The binder covers a surface made mostly of one long loop, where acidic side chains mix with prolines and other nonpolar residues, with a helix and a strand alongside. The target is a BON domain-containing protein from Kineococcus, and the binder is an antibody Fv.

Target sequence: MSDRDAARAAKSQVQDLVGSDPRVNGIGLTHVGPAWAVKVNVVDDQDYPELPEQVSGVPVVVRGVGRISAL

Starting design: VH: EVQLVESGGGLVQPGGSLRLSCAASGYTFSDYNIHWVRQAPGKGLEWVARVRTYSGATSYNQKFKGRFTLSVDNSKNTAYLQMNSLRAEDTAVYYCARSGLFWWGQGTLVTVSS VL: DIQMTQSPSSLSASVGDRVTITCRSSQSIRVSESKSLLHWYQQKPGKAPKLLIYTTDLLQSGVPSRFSGSGSGTDFTLTISSLQPEDFATYFCSQSLSEPYTFGQGTKVEIK

Predicted complex (target, then binder):
């Protein structure tokens, strides 16, 4: 299984963990250093559950949506 | 290898202050949160605070709000816990831990005693 | 605050025994049909806690498969299928659904 394929499988597991939590805006893929990782976008960087930092060996990072730049 | 090393503990009188440090290495510091968790001698674990290293955003156990301040210096891969107005009940080993409390340092002892 | 209550507070067991420790949260910490934000830690004297199991039943890397977790919602169990000499320690559960994050009081597992 490639690193990218492993990250996609972990993304599915993270989707199960976040479910329908309204504090989570989206889940995607990104990099943590050289490795593929799951990115969890949250609505409020101050208010979300503390998620596992990895799932099945794949890193999970949480980012606040409030970082969107309009300019 | 991921490492978290706490420092700055020691003996302090009631009403005093200490600043604890959590020096991180072996990973990209801004990718993970830092938490502080304490354990009084012979007691359980108590979450103190966390900082989102990416943004600097902090949250505190309300029990400590106003006395403890958590900050980061991303250029040094270090989080700081400033503890003021210390009391005897603040005597504990203070651990720092990474996101999800997955990795823990070995702790630094704070003793608040006359 | 979500209170975490462990049972028993201590137990004595022999090498090879099957050991179970329970943890109950004061309100649901469920995030999906089968997952709750419930974690288990092992702590030996003078050492920091070490993560064993996260999100109910996922085994942390490097943790032996004799450790397993189960439960949902409010009731959770850590099982050690065949106790080994290195497993004599104190075990804590925790929740990370809402701040303040909270821990159980601990369960000390001692040699019989």
């Amino acid at each position: 299984m490639s690193d990218r394929d492993a990250a996609r499988a972990a993304k599915s597991q993270v989707q199960d963990l976040v479910g329908s939590d309204p504090r989570v805006n989206g889940i995607g893929l990104t990099h943590v250093g050289p490795a593929w990782a799951v990115k969890v976008n949250v609505v409020d960087d101050q208010d979300y559950p503390e998620l596992p930092e990895q799932v099945s060996g794949v890193p999970v990072v949480v980012r606040g949506v409030g970082r969107i730049s309009a300019l | 290898e991921v490492q978290l090393v706490e420092s700055g503990g020691g003996l302090v009188q009631p009403g005093g202050s200490l600043r604890l440090s959590c020096a991180a290495s072996g990973y990209t510091f801004s990718d993970y949160n830092i938490h502080w968790v304490r354990q009084a001698p012979g007691k359980g674990l108590e979450w103190v605070a966390r900082v989102r290293t990416y943004s600097g955003a902090t949250s505190y156990n309300q029990k400590f709000k106003g006395r403890f301040t958590l900050s980061v210096d991303n250029s040094k891969n270090t989080a700081y816990l400033q503890m003021n107005s210390l009391r005897a009940e603040d005597t504990a080993v203070y651990y720092c831990a990474r996101s999800g409390l997955f990795w823990w340092g070995q702790g630094t002892l704070v003793t608040v005693s006359s | 605050d979500i209170q975490m209550t462990q049972s028993p507070s201590s137990l004595s067991a022999s090498v090879g025994d099957r050991v179970t420790i329970t943890c109950r949260s004061s309100q649901s910490i469920r995030v999906s049909e089968s997952k709750s934000l419930l974690h288990w830690y092992q702590q030996k004297p003078g050492k920091a806690p070490k993560l064993l199991i996260y999100t109910t039943d996922l085994l942390q890397s490097g943790v032996p498969s004799r450790f397993s977790g189960s439960g949902s919602g409010t009731d959770f169990t850590l099982t050690i299928s065949s106790l080994q000499p290195e497993d004599f320690a104190t075990y804590f559960c925790s929740q990370s659904l809402s701040e303040p994050y909270t821990f159980g009081q601990g369960t000390k597992v001692e040699i019989k």

All structures and outcomes here are computed predictions, with nothing measured in a lab. Numbering runs sequentially along each chain rather than by an antibody scheme. Binder residues are marked heavy-chain or light-chain.

## Light-chain L58R

Light-chain L58, in CDR-L2, grazes target V55. Is the L58R variant predicted to enhance binding?

No, predicted binding falls sharply, and the starting design remains the running best. No reliable complex emerges, so the cause is uncertain, but a long, charged side chain may be ill suited to this nonpolar spot.

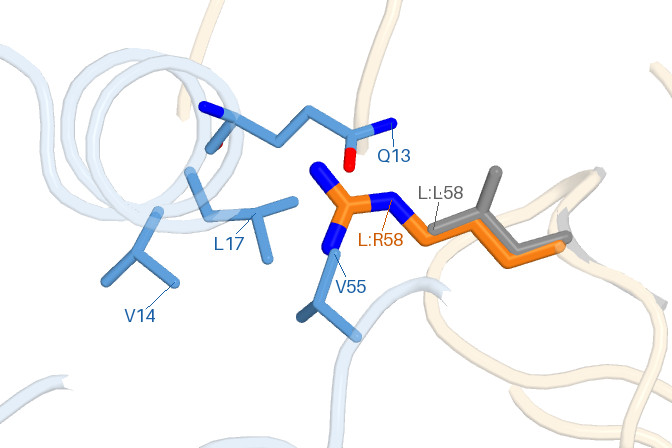
Light-chain L58R laid onto the earlier pose, with the old side chain gray, the new one orange, and target Q13, V14, L17 and V55 blue. Each close-up shows one of several predicted models, with close polar atoms joined by dashes; the text follows the consensus of the predictions, so the two can differ.

## Light-chain Y101I

Light-chain Y101, in CDR-L3, rests against target E50. Where does the Y101I variant stand relative to the running best?

It is ahead in predicted binding, and the mutation is kept. Isoleucine still meets target E50. Heavy-chain R50 gains contact with target Y48, heavy-chain R52 with the target V62 backbone, and light-chain L37 with target L51, while heavy-chain Y54 leaves target R67. The smaller side chain may let its neighbours settle closer.

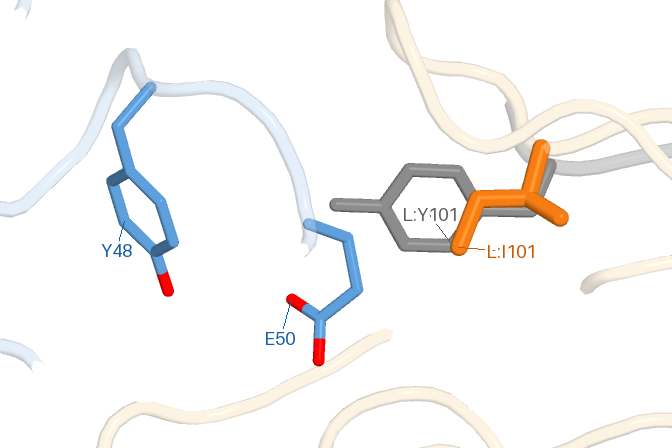
Light-chain Y101I beside target Y48 and E50.

## Heavy-chain D31E

Heavy-chain D31, in CDR-H1, forms a salt bridge with target R63. What is the expected affinity change for the D31E variant?

None to speak of, so aspartate stays. Glutamate keeps the bridge and also reaches target V32, which apparently adds little.

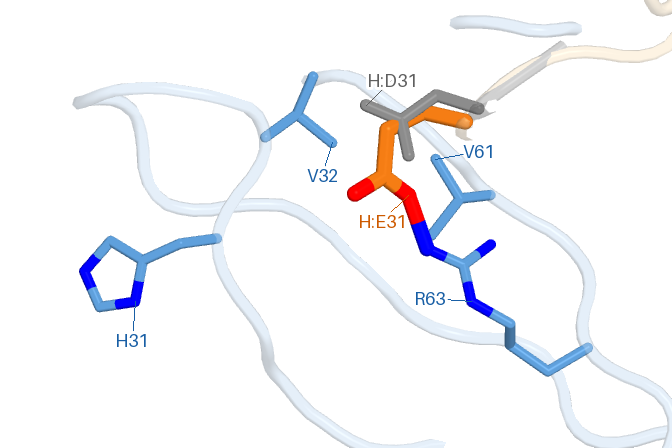
Heavy-chain D31E with target H31, V32, V61 and R63.

## Light-chain L37I

Light-chain L37, in CDR-L1, lies against target L51. Does the L37I variant enhance predicted binding?

No, it reduces it, and leucine stays. Isoleucine only brushes target L17, E50 and L51. It is the same size as leucine but branches nearer the backbone, which probably spoils the fit.

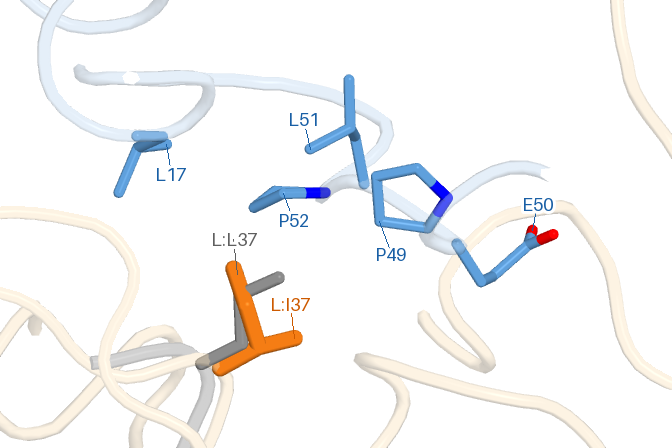
Light-chain L37I with target L17 and P49 through P52.

## Heavy-chain N33A and F102R

Heavy-chain N33, in CDR-H1, hydrogen-bonds to target Y48 and E50. Heavy-chain F102, in CDR-H3, lies across target P52, E53 and Q54. Where does the variant with N33A and F102R stand in predicted binding?

Far behind the running best, and both mutations are dropped. The complex cannot be modelled with confidence. Alanine removes a hydrogen-bonding amide and arginine replaces a flat ring with a flexible cation, so either could be responsible.

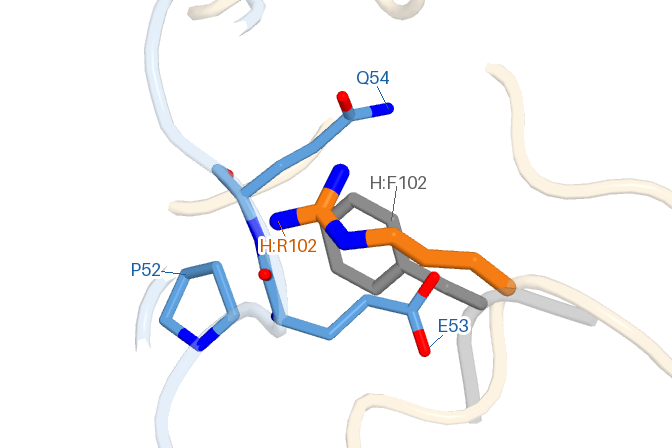
Heavy-chain F102R laid onto the earlier pose, with target P52, E53 and Q54.

## Heavy-chain R98Y and light-chain E99Q

Heavy-chain R98, in CDR-H3, makes a salt bridge with target E53, while light-chain E99, in CDR-L3, skims target Q46. What affinity change is expected from R98Y with E99Q?

A large decrease, and neither is kept. There is no dependable pose to inspect. Losing the charge that pairs with target E53 is the likelier cause, though this variant does not separate the mutations.

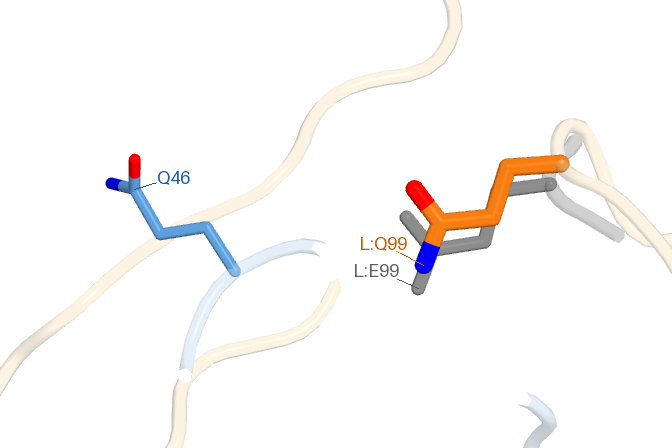
Light-chain E99Q laid onto the earlier pose, near target Q46.

## Heavy-chain G100K and light-chain S96D

Heavy-chain G100, in CDR-H3, hydrogen-bonds through its backbone to target E50. Light-chain S96, in CDR-L3, sits against the same glutamate and bonds to its backbone. Does the variant with G100K and S96D enhance predicted binding?

No, it greatly reduces it, and the running best stands. No convincing bound arrangement is found. Lysine may not fit where glycine sat, and aspartate may repel target E50.

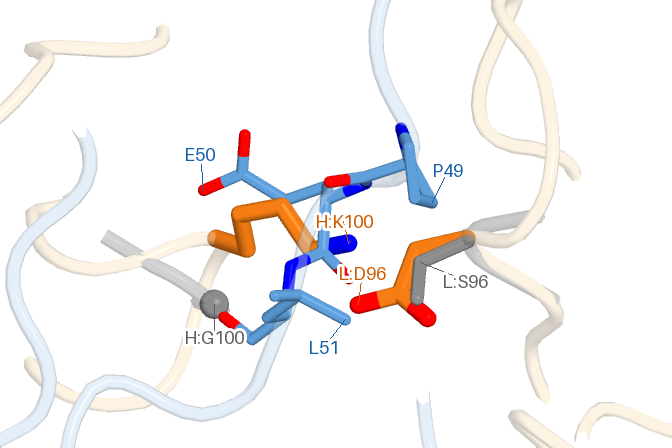
Heavy-chain G100K and light-chain S96D laid onto the earlier pose, with target P49, E50 and L51.

## Heavy-chain S99T and light-chain E99S

Heavy-chain S99, in CDR-H3, lightly touches target E50, L51 and E53, and light-chain E99 just reaches target Q46. Where does the variant with S99T and E99S stand against the running best?

Far ahead in predicted binding, and both mutations are carried forward. The threonine presses against target E53, while the new serine has no lasting target contact. Heavy-chain R50 gains a salt bridge with target E50 and a hydrogen bond to the target Y48 backbone. Heavy-chain D31 meets target V32, and heavy-chain R52 loses its bond to target Y48.

The added methyl group may improve packing, and removing a negative charge may ease the approach to an acidic loop. Neither mutation can be credited alone.

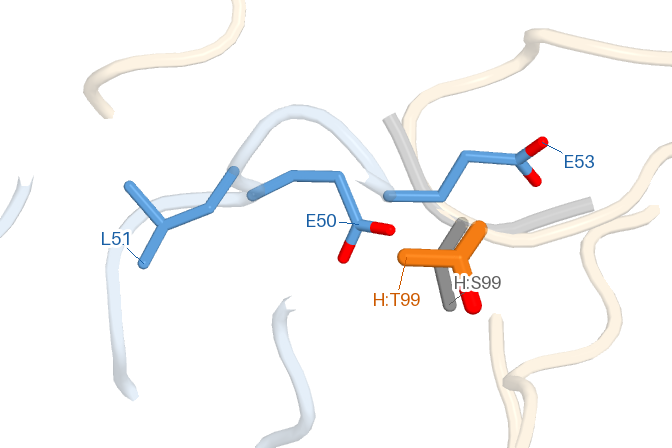
Heavy-chain S99T with target E50, L51 and E53.

## Heavy-chain T28D and A57S

Heavy-chain T28, in CDR-H1, has no consistent target contact, and heavy-chain A57, in CDR-H2, rests on target D45. What affinity change is expected from T28D with A57S?

Essentially none, and neither is kept. The serine adds a hydrogen bond to target D45, and the aspartate grazes target G33. Both effects may be small, or they may cancel.

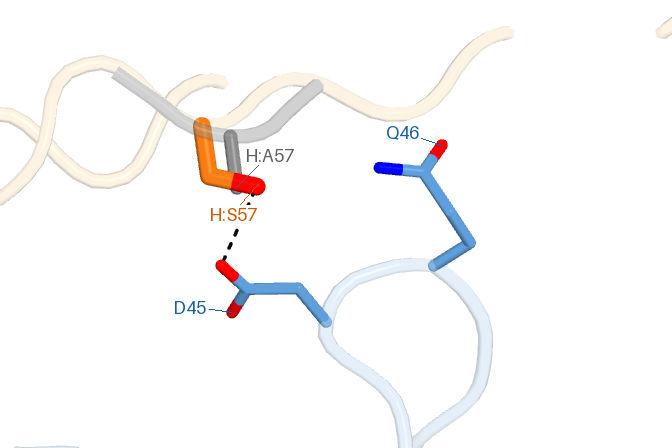
Heavy-chain A57S with target D45 and Q46.

## Heavy-chain R50K and light-chain Y54S

Heavy-chain R50, in CDR-H2, pairs with target E50, leans on target Y48 and bonds to that tyrosine's backbone. Light-chain Y54, a framework residue, covers target P52 and hydrogen-bonds to target Q54. Is the variant with R50K and Y54S predicted to bind better?

No, it is predicted to bind far worse and is set aside. Lysine keeps the salt bridge but bonds to the target Y48 side chain instead. Serine still meets target P52 but loses the bond to target Q54. Heavy-chain G100 also loses its bond to target E50, and heavy-chain D31 leaves target V32. Arginine's broad hydrogen-bonding tip, tyrosine's reach, or both seem to matter.

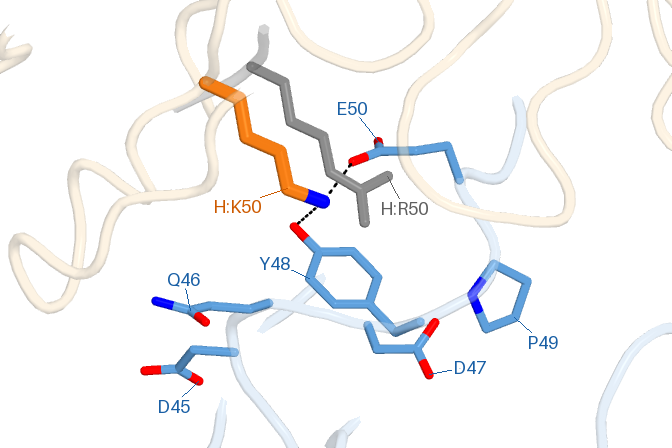
Heavy-chain R50K with the target loop from D45 to E50.

## Heavy-chain D31N and T99V

Heavy-chain D31 touches target V32 and pairs with target R63, while heavy-chain T99 presses on target E53. Where does the variant with D31N and T99V stand in predicted binding?

Far behind the running best, so both are discarded. Asparagine only skims target V32, V61 and R63, and valine only skims target E50, L51 and E53. Both mutations roughly preserve shape, which points to the lost charge, the lost hydroxyl, or the two together.

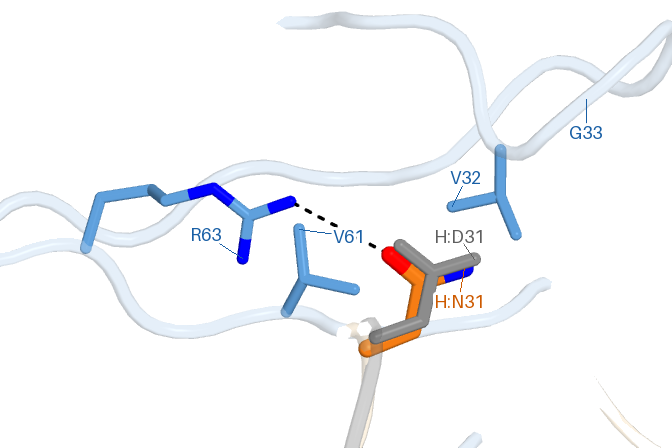
Heavy-chain D31N with target V32, G33, V61 and R63.

## Heavy-chain R50L and light-chain L37Y

Heavy-chain R50 holds target Y48 and E50, and light-chain L37 now lies loosely along target P49 through P52. What affinity change is expected from R50L with L37Y?

A steep decrease, and the running best is unchanged. Leucine scarcely reaches target E50, and tyrosine makes only glancing contact with target L17, E50 and L51. Heavy-chain R52 also loses its salt bridge with target D45 and its hold on target V62. Removing a cation beside the acidic loop probably hurts, and the bulky ring may contribute.

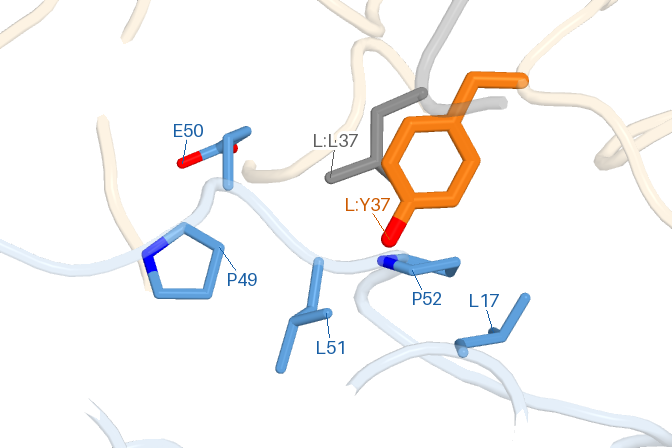
Light-chain L37Y with target L17 and P49 through P52.

## Heavy-chain A57S and light-chain R30S

Heavy-chain A57 rests on target D45, and light-chain R30, in CDR-L1, makes no persistent target contact. Does the variant with A57S and R30S enhance predicted binding?

Yes, and it becomes the running best. Heavy-chain S57 hydrogen-bonds to target D45, while light-chain S30 finds no stable partner. Light-chain L37 gains contact with target L17, light-chain Y54 reaches target V55 and the target S56 backbone, and heavy-chain D31 loosens from target V32.

Heavy-chain A57S made the same bond without benefit alongside heavy-chain T28D. Light-chain R30S may therefore help indirectly, or the earlier partner mutation may have masked a gain.

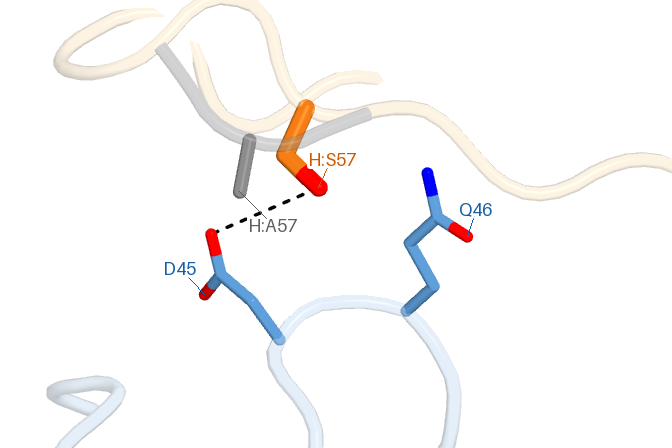
Heavy-chain A57S beside target D45 and Q46.

## Heavy-chain S59T

Heavy-chain S59, in CDR-H2, brushes target Q46. Where does the S59T variant stand in predicted binding?

Level with the running best, so serine stays. Threonine hydrogen-bonds to the target Q46 backbone, but this may merely replace a bond to water.

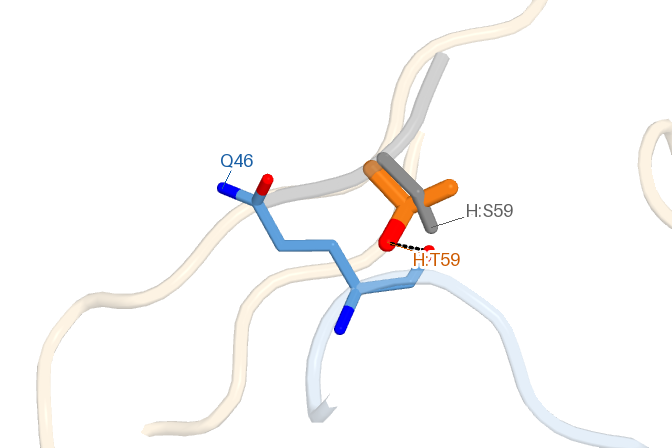
Heavy-chain S59T with target Q46.

## Heavy-chain D31E and S59T

Heavy-chain D31 now only grazes target V32, as heavy-chain S59 does target Q46. What affinity change is expected from D31E with S59T?

None of note, and neither is adopted. Glutamate remains at the fringe of target V32, and threonine again bonds to the target Q46 backbone. Heavy-chain R50 loses its bond to the target Y48 backbone and heavy-chain S55 its bond to target D45, so contacts seem to shift without net benefit.

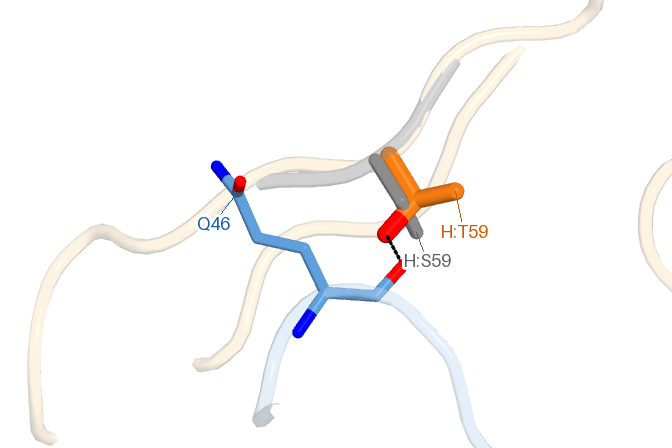
Heavy-chain S59T beside target Q46.

## Light-chain L37R

Light-chain L37 nestles against target L17 and L51. Is the L37R variant predicted to enhance binding?

No, predicted binding drops steeply, and leucine stays. No trustworthy pose results, but burying a long, charged side chain between two leucines is likely to be costly.

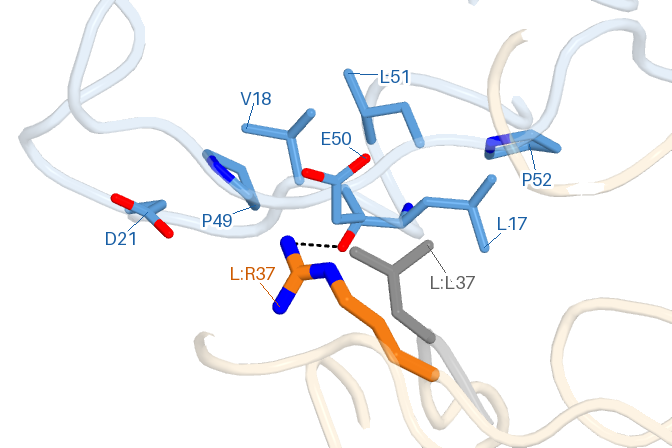
Light-chain L37R laid onto the earlier pose, with target L17, V18, D21 and P49 through P52.

## What the predictions favor

The overall best design carries heavy-chain A57S and S99T with light-chain R30S, E99S and Y101I. Its interface is modelled with confidence, and it is predicted to bind far better than the start.

Final design: VH: EVQLVESGGGLVQPGGSLRLSCAASGYTFSDYNIHWVRQAPGKGLEWVARVRTYSGSTSYNQKFKGRFTLSVDNSKNTAYLQMNSLRAEDTAVYYCARTGLFWWGQGTLVTVSS VL: DIQMTQSPSSLSASVGDRVTITCRSSQSISVSESKSLLHWYQQKPGKAPKLLIYTTDLLQSGVPSRFSGSGSGTDFTLTISSLQPEDFATYFCSQSLSSPITFGQGTKVEIK

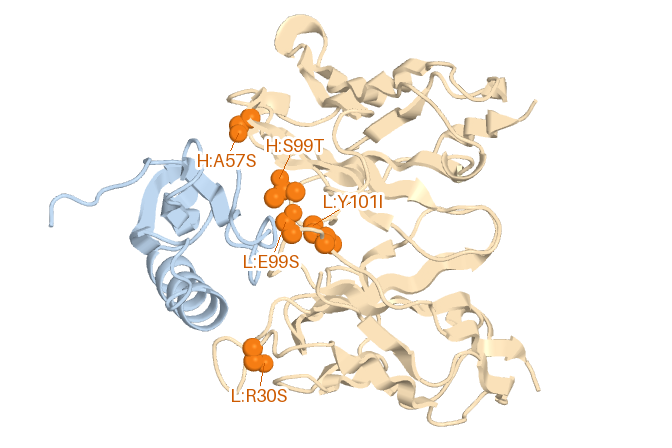
The final complex, with the target pale blue, the binder pale orange, and side chains that differ from the start as orange spheres.

The predictions favor positive charges and hydrogen-bond donors facing the acidic loop. Target E50 is central, held by heavy-chain N33, H35, R50 and the G100 backbone, with light-chain S96 and I101 alongside. Target E53 pairs with heavy-chain R98 and rests against heavy-chain T99. Target D45 takes a salt bridge from heavy-chain R52 and hydrogen bonds from the small heavy-chain S55 and S57.

The nonpolar patch of target L17, L51, P52 and V55 appears to call for well-fitted, uncharged side chains: leucine at light-chain 37 and 58, and probably the rings of light-chain Y54 and heavy-chain F102.

The predictions disfavor arginine against that patch, and even isoleucine at light-chain 37. Paired mutations also suggest, less certainly, avoiding crowding or added negative charge near target E50, replacement of heavy-chain R50 or R98, and loss of the hydroxyl at heavy-chain 99. Extra contacts at the margins, from heavy-chain 31 or 59, bring no predicted gain.